# Reading a minibinder interface on the arginine repressor

An isoleucine lies on a strand of the arginine repressor from Bacilli, just ahead of a run of acidic residues, so that greasy and charged surfaces sit side by side. The binder facing this site has 66 residues and two helices.

Target: MKKSERLDLIKKIVLSHDIETQHELLALLKEQGLELTQATISRDMNEIGIVKIPSGSGPYIYGLSQDSGKKITQRPLSIRSSILSISEKNQGLKQHLYLKVVPGNAMVMKRYLYTDFAERIFGVIEDDDSILLLAKTEADADYIRDEVSRWVTNKSS

Starting binder: SGFFSLTKRDLRRLLRELRRFFRRQLRKLRERAGRSDDPDFNRDQFRYFRDQYRDIYDELRRQLRQ

Co-folded model of the target and the binder:
């Protein structure tokens, strides 16, 4: 099966099922005759832009960023709502930010942060549910903090 | 020298936070590796986390020497 056909099948299954884990996705793909390694599905999901989204009152499930294969600038609110909290400036170092994110979304959020703030970022390290962002300067950290804080504040209403 | 505003104290604190973050990721990797039969996945995940940590750690040390 060609890579493009594989990616399309993964998209189809994610759109048609409520899937919470990579193991569930692998099982559904196996039912369709496609056995993938965990390394392959992880890379494919990252390439497609699969993220966890709310499912109403239920658990977070896999979904697409709303515009597969396009930059996030046309869909600004869905992935930005993955940021749950941001560290206060007075908690220590002036050039770092600690972000809590929806578990599983940190890698995609890291890409979006670089899309928005590349020239201001020294480096980013992500955990499954956390991001440590190092800005190039204090002013860069202040700028990023102000922007990201609006994402968290807008969500809380 | 836009980034050279860090004091030794701030840099030491930053390096401690980087080590704590990396250790947390290593614990998560060990837990996943115990549950996974895919050695390529386990190796790719370890390399990804190691490389993130090493790249930033080396650059911070380079800036400290300036």

All structures and outcomes here are computed, and no experiment backs the predicted quality of any interface. Each round edits the best design so far and is compared with it.

## Round 1: D10T

D10T, in the binder's first helix, ranks worse. The aspartate rests against target L93, while the threonine variant has no reliable pose. Threonine's branched side chain suits a helix poorly and removes a charge, and either could matter. D10 stays.

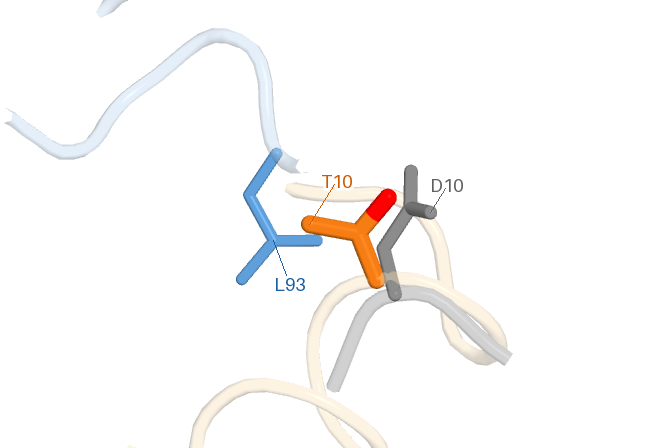
D10T is overlaid on the earlier pose near target L93, with the old side chain gray, the new one orange and target residues blue. Here and below, any dashes link polar atoms that lie close in one sampled model; the text goes by what most predictions agree on, which may be fewer bonds.

## Round 2: G2S + F41Y

G2S + F41Y, in the opening loop and second helix respectively, leaves the ranking about level. Binder G2 only grazes target K136, and serine makes no lasting contact. Tyrosine keeps the phenylalanine's packing against target Q38 and also reaches S42. The site seems to tolerate another aromatic ring, but neither edit is kept.

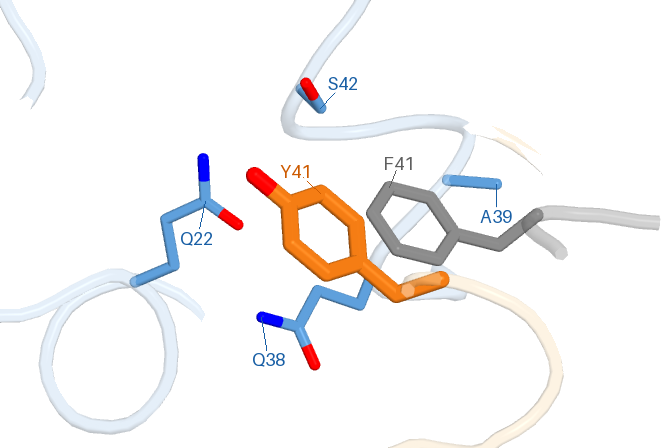
F41Y is shown with target Q22, Q38, A39 and S42.

## Round 3: F21L + K28L

F21L + K28L, both in the first helix, is predicted to impair binding. Binder F21 lies across target Y98, I125, L132 and their neighbors, while K28 forms salt bridges with target D127 and D129. Leucine offers neither a broad ring nor a positive charge, and the variant cannot be placed with confidence. Either loss could be responsible, and both edits are dropped.

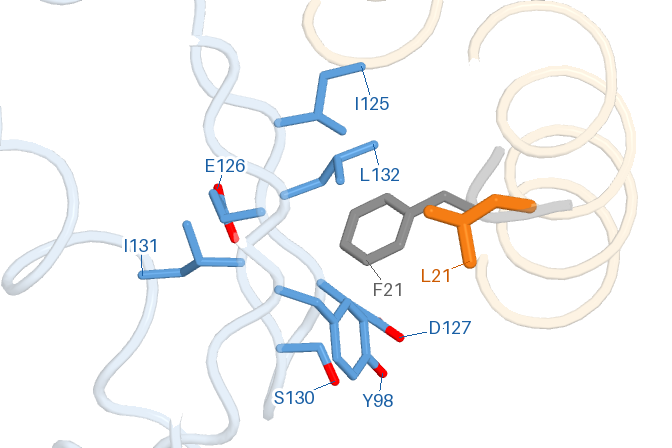
F21L is overlaid on the earlier pose among target Y98, I125, E126, D127, S130, I131 and L132.

## Round 4: F41I

F41I, in the second helix, is inferior by the score. The original ring leans on target Q38, but with isoleucine no dependable pose emerges. Since tyrosine is tolerated, a flat aromatic face may matter more here than greasiness alone.

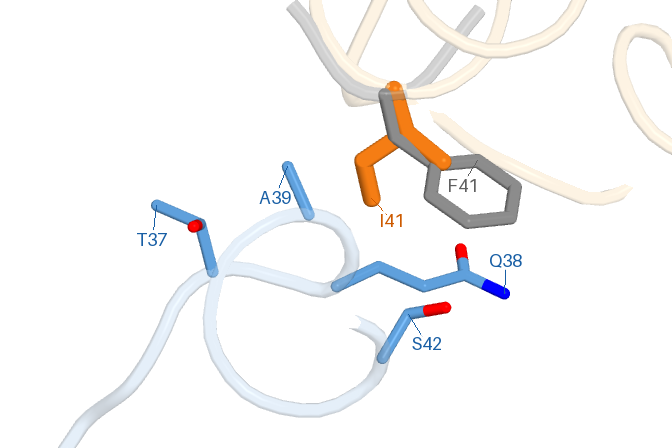
F41I is overlaid on the earlier pose beside target T37, Q38, A39 and S42.

## Round 5: F41S + F49P

F41S + F49P is expected to hurt. Serine removes the ring that meets target Q38, and proline replaces a residue that only brushes target E126. The variant's placement is uncertain. Proline could disrupt the second helix, which holds both positions, so the lost ring cannot take all the blame.

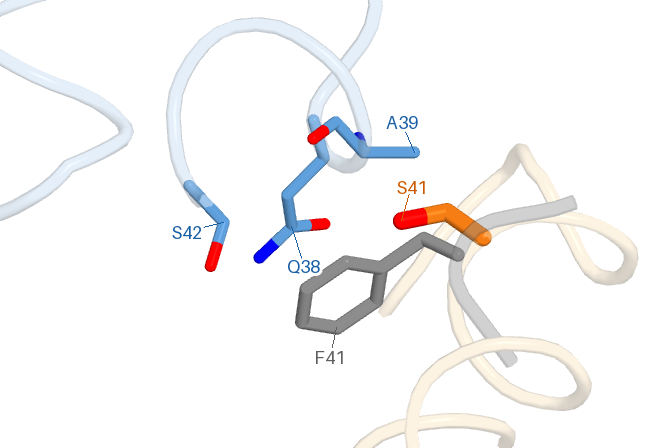
F41S is overlaid on the earlier pose near target Q38, A39 and S42.

## Round 6: K28R

K28R, in the first helix, is predicted to improve binding. Lysine pairs with target D127 and D129; arginine keeps D129 and adds a hydrogen bond to target S130. Its broad guanidinium group may be better at engaging an acid and a neighboring polar group together.

Other contacts shift too. Binder R32 picks up target D127, binder F49 meets target I125, and binder L18 moves from target I125 to L134. Hydrogen bonds from binder R24 to target Y98 and from binder Q25 to the target E126 backbone disappear. K28R is carried forward.

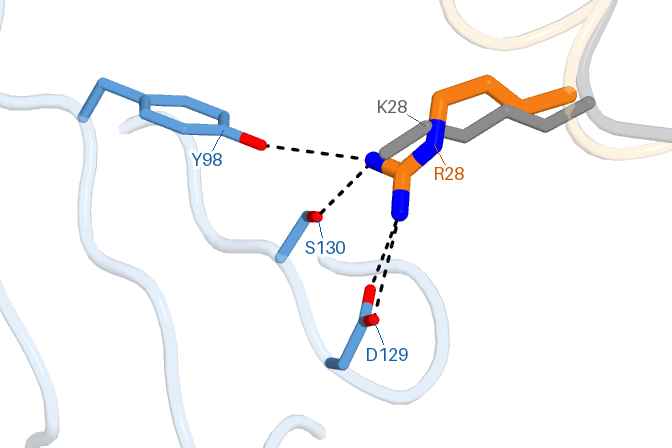
K28R is shown with target Y98, D129 and S130, with the old binder overlaid on the new pose.

## Round 7: L18W

L18W ranks far worse. Leucine sits in the first helix against target L134, whereas the tryptophan variant finds no convincing pose. The large, rigid indole probably does not fit this space, so leucine stays.

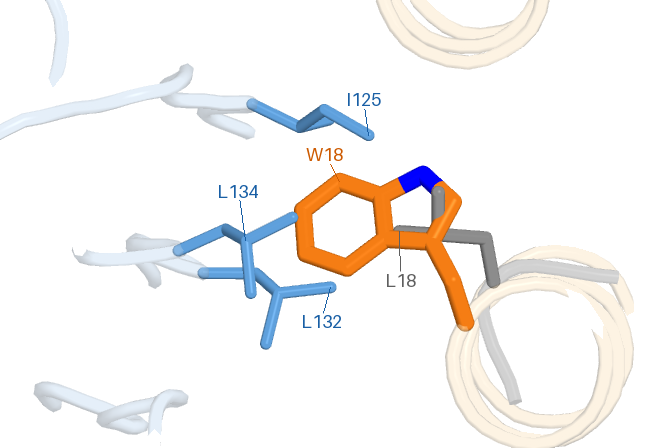
L18W is shown with target I125, L132 and L134.

## Round 8: Y48Q

Y48Q, in the second helix, is predicted to weaken binding sharply. Tyrosine both packs against target E126 and hydrogen-bonds to it. Glutamine can also donate a hydrogen bond, yet the variant has no trustworthy pose, which suggests that polarity alone is insufficient.

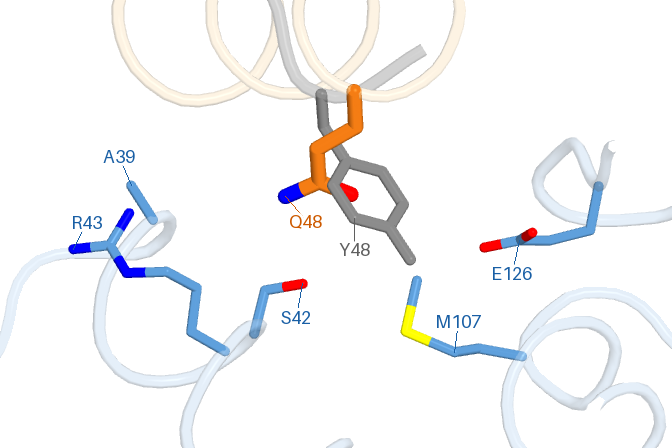
Y48Q is shown with target A39, S42, R43, M107 and E126.

## Round 9: Y48L

Y48L is also far inferior by the score. Leucine supplies a packing surface but cannot replace the hydrogen bond to target E126, and the pose is again unresolved. Taken with the glutamine result, this suggests the position wants a ring and a polar group together. Y48 stays.

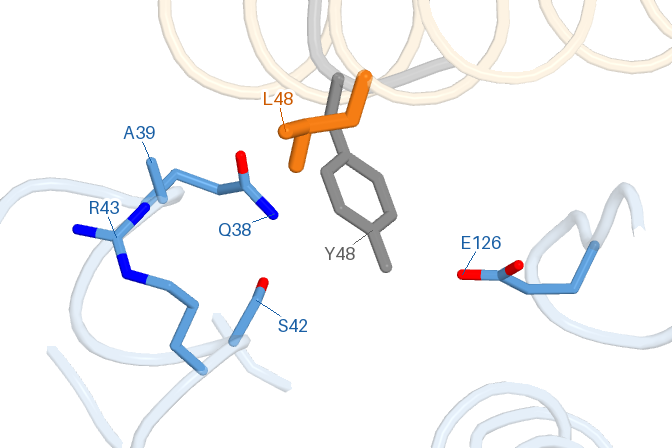
Y48L is shown with target Q38, A39, S42, R43 and E126.

## Round 10: Q52S

Q52S, one turn further along the second helix, is expected to hurt badly. Glutamine hydrogen-bonds to target K110 and the backbone of E126 while lying against I125. With serine, no secure pose is found. Serine is polar too, but probably too short to span these partners, and it is rejected.

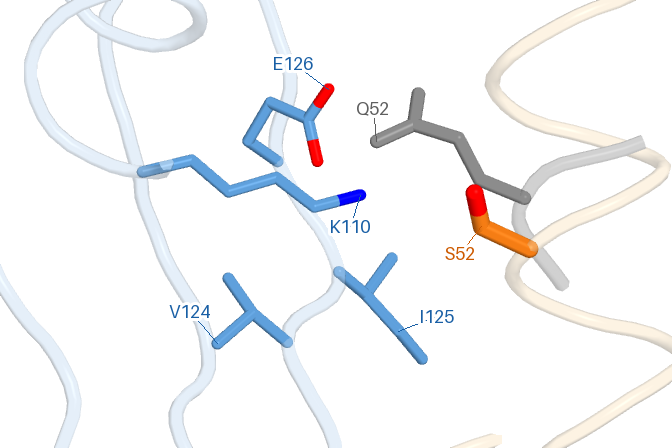
Q52S is shown with target K110, V124, I125 and E126.

## Round 11: F21I

F21I is predicted to impair binding severely. From the first helix, the phenylalanine covers target Y98, I125 and L132; the isoleucine variant cannot be reliably positioned. A smaller, branched side chain likely covers this patch poorly, which also fits the leucine tried in round 3.

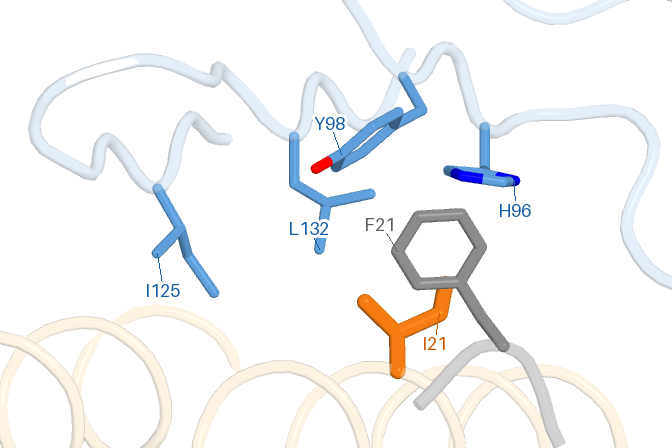
F21I is shown with target H96, Y98, I125 and L132.

## Round 12: F41A

F41A ranks worse. Alanine makes no persistent contact where the ring met target Q38, and binder L18 also loses target L134. Alanine is comfortable in a helix, so missing side-chain surface is the likelier cause. F41 stays.

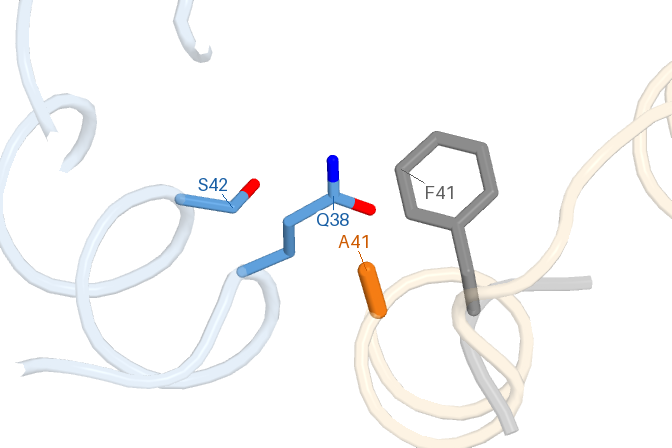
F41A is shown with target Q38 and S42.

## Round 13: R32H

R32H, late in the first helix, is predicted to weaken binding greatly. Arginine forms a salt bridge with target D127, and the histidine variant has no well-defined pose. Being shorter and mostly neutral, histidine probably cannot serve this acidic loop, so arginine remains.

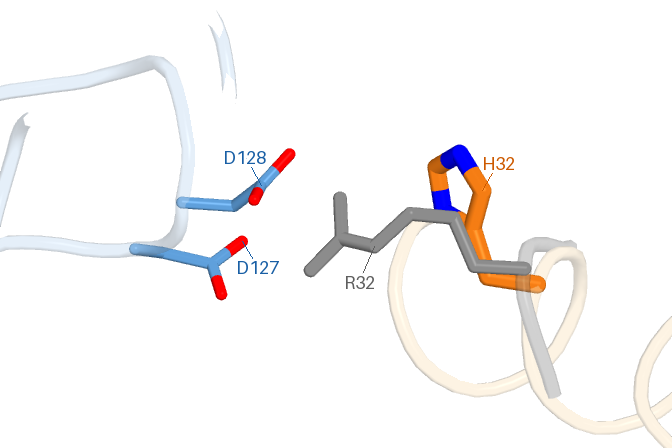
R32H is overlaid on the earlier pose beside target D127 and D128.

## Round 14: L29I

L29I, in the first helix, ranks far better. Leucine has no consistent contact with the target, while isoleucine packs against target D127. Binder L18 meanwhile loses target L134. These small changes do not fully explain so large a gain, though the new branching may help seat the helix against the acidic loop. L29I joins K28R in the best design so far.

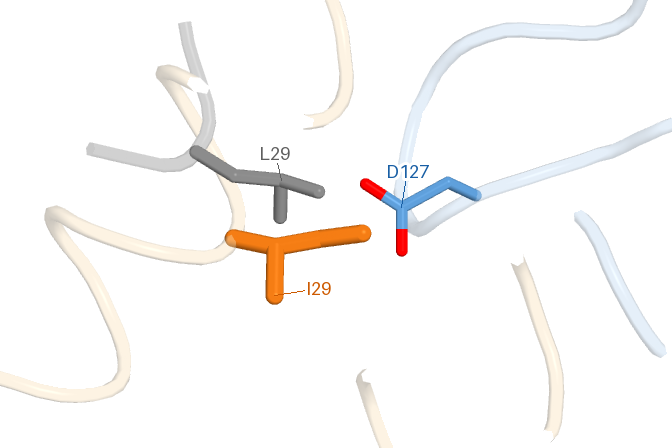
L29I is shown with target D127.

## Round 15: F41E

F41E is expected to hurt substantially. The ring now covers target Q38, A39 and S42, of which glutamate keeps only Q38. Hydrogen bonds also vanish from binder Q25 to target D127, and from binder S36 and D38 to target Q38. A flexible, charged chain seems a poor substitute for the flat ring, and F41 is retained.

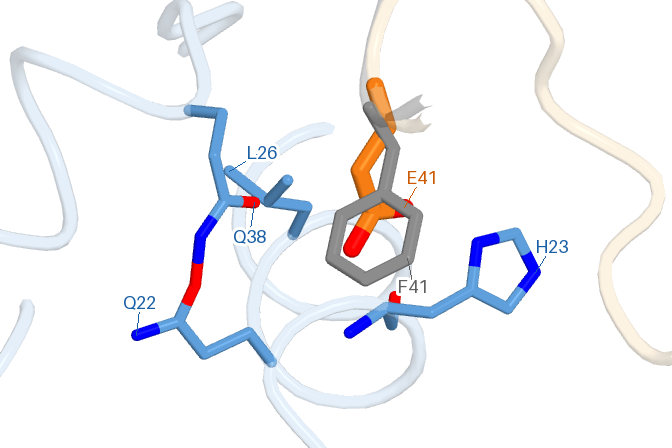
F41E is shown with target Q22, H23, L26 and Q38, with the old binder overlaid on the new pose.

## Round 16: E17A

E17A, in the first helix, is far inferior by the score. Glutamate lies against target L93; with alanine, the binder adopts a different pose in which this position just skims target I125. The long side chain may help set the binder's register, although the contacts leave the mechanism open. E17 stays.

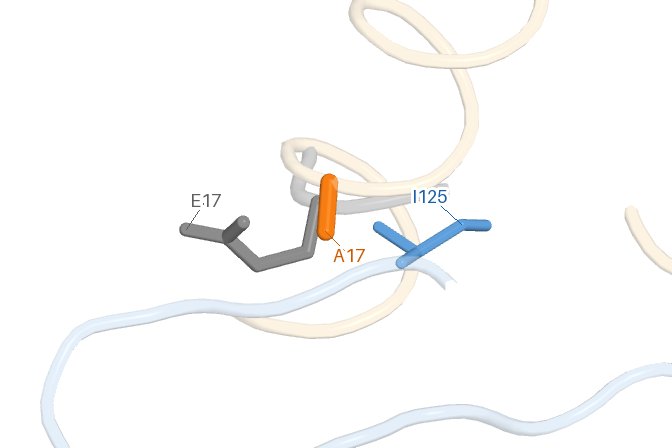
E17A is shown with target I125, with the old binder overlaid on the new pose.

## Round 17: L18M + Y48H

L18M + Y48H, one edit in each helix, is predicted to strengthen binding. Leucine lightly touches target I125 and L132, and flexible methionine extends that light contact to L134. Histidine keeps the tyrosine's packing on target M107 and its hydrogen bond to E126, though it no longer packs against E126. This fits the idea of a ring with a polar group.

Elsewhere, binder F3 gains packing on target K136, binder Q25 a hydrogen bond to target S130, and binder R32 a salt bridge with target D128. Neither edit is tested alone, so the credit belongs to the pair, and both are kept.

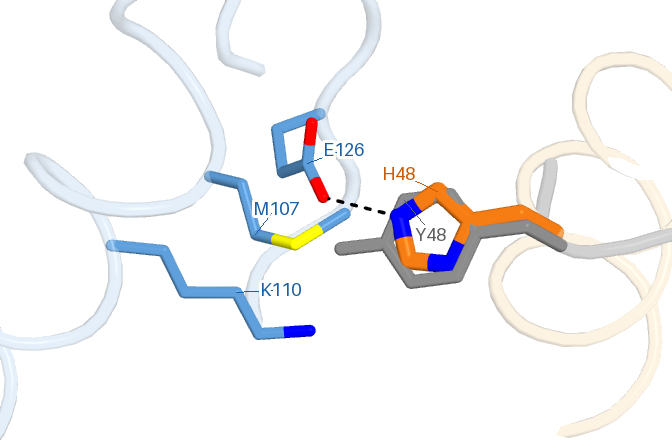
Y48H is shown with target M107, K110 and E126.

## The resulting design

The best design overall carries L18M + K28R + L29I + Y48H. It ranks far better than the start, and its interface is predicted with confidence.

Final binder: SGFFSLTKRDLRRLLREMRRFFRRQLRRIRERAGRSDDPDFNRDQFRHFRDQYRDIYDELRRQLRQ

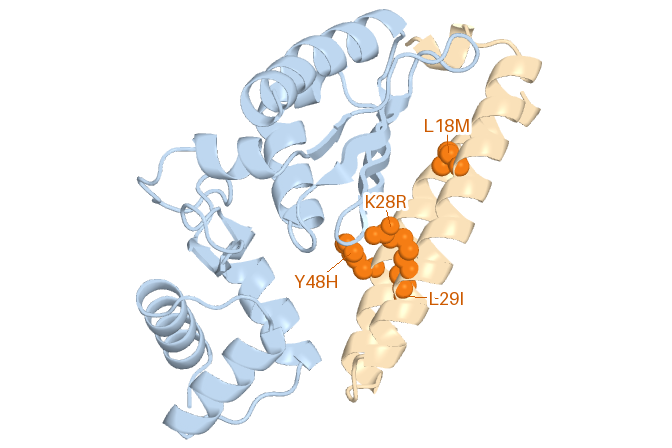
The final complex shows the target in pale blue, the binder in pale orange and the side chains that differ from the start as orange spheres.

## What this target wants

The predictions favor a broad ring at binder position 21, over target Y98, I125 and L132. Binder F49, Y53 and I56 also surround target I125, though no round tests them individually. Another aromatic ring belongs at binder 41, against target Q38, A39 and S42.

At the target's acidic D127 to D129 loop, the predictions favor arginines at binder 28 and 32, with isoleucine at 29. Near target E126, they favor a hydrogen-bonding ring at binder 48 and a glutamine at 52 that also reaches target K110. Leucine or methionine suits binder 18, and D10 and E17 are best left in place.

The changes expected to hurt are replacing the rings at binder 21, 41 or 48 with non-aromatic side chains, shortening 17 or 52, giving up the arginine at 32, and crowding 18 with tryptophan.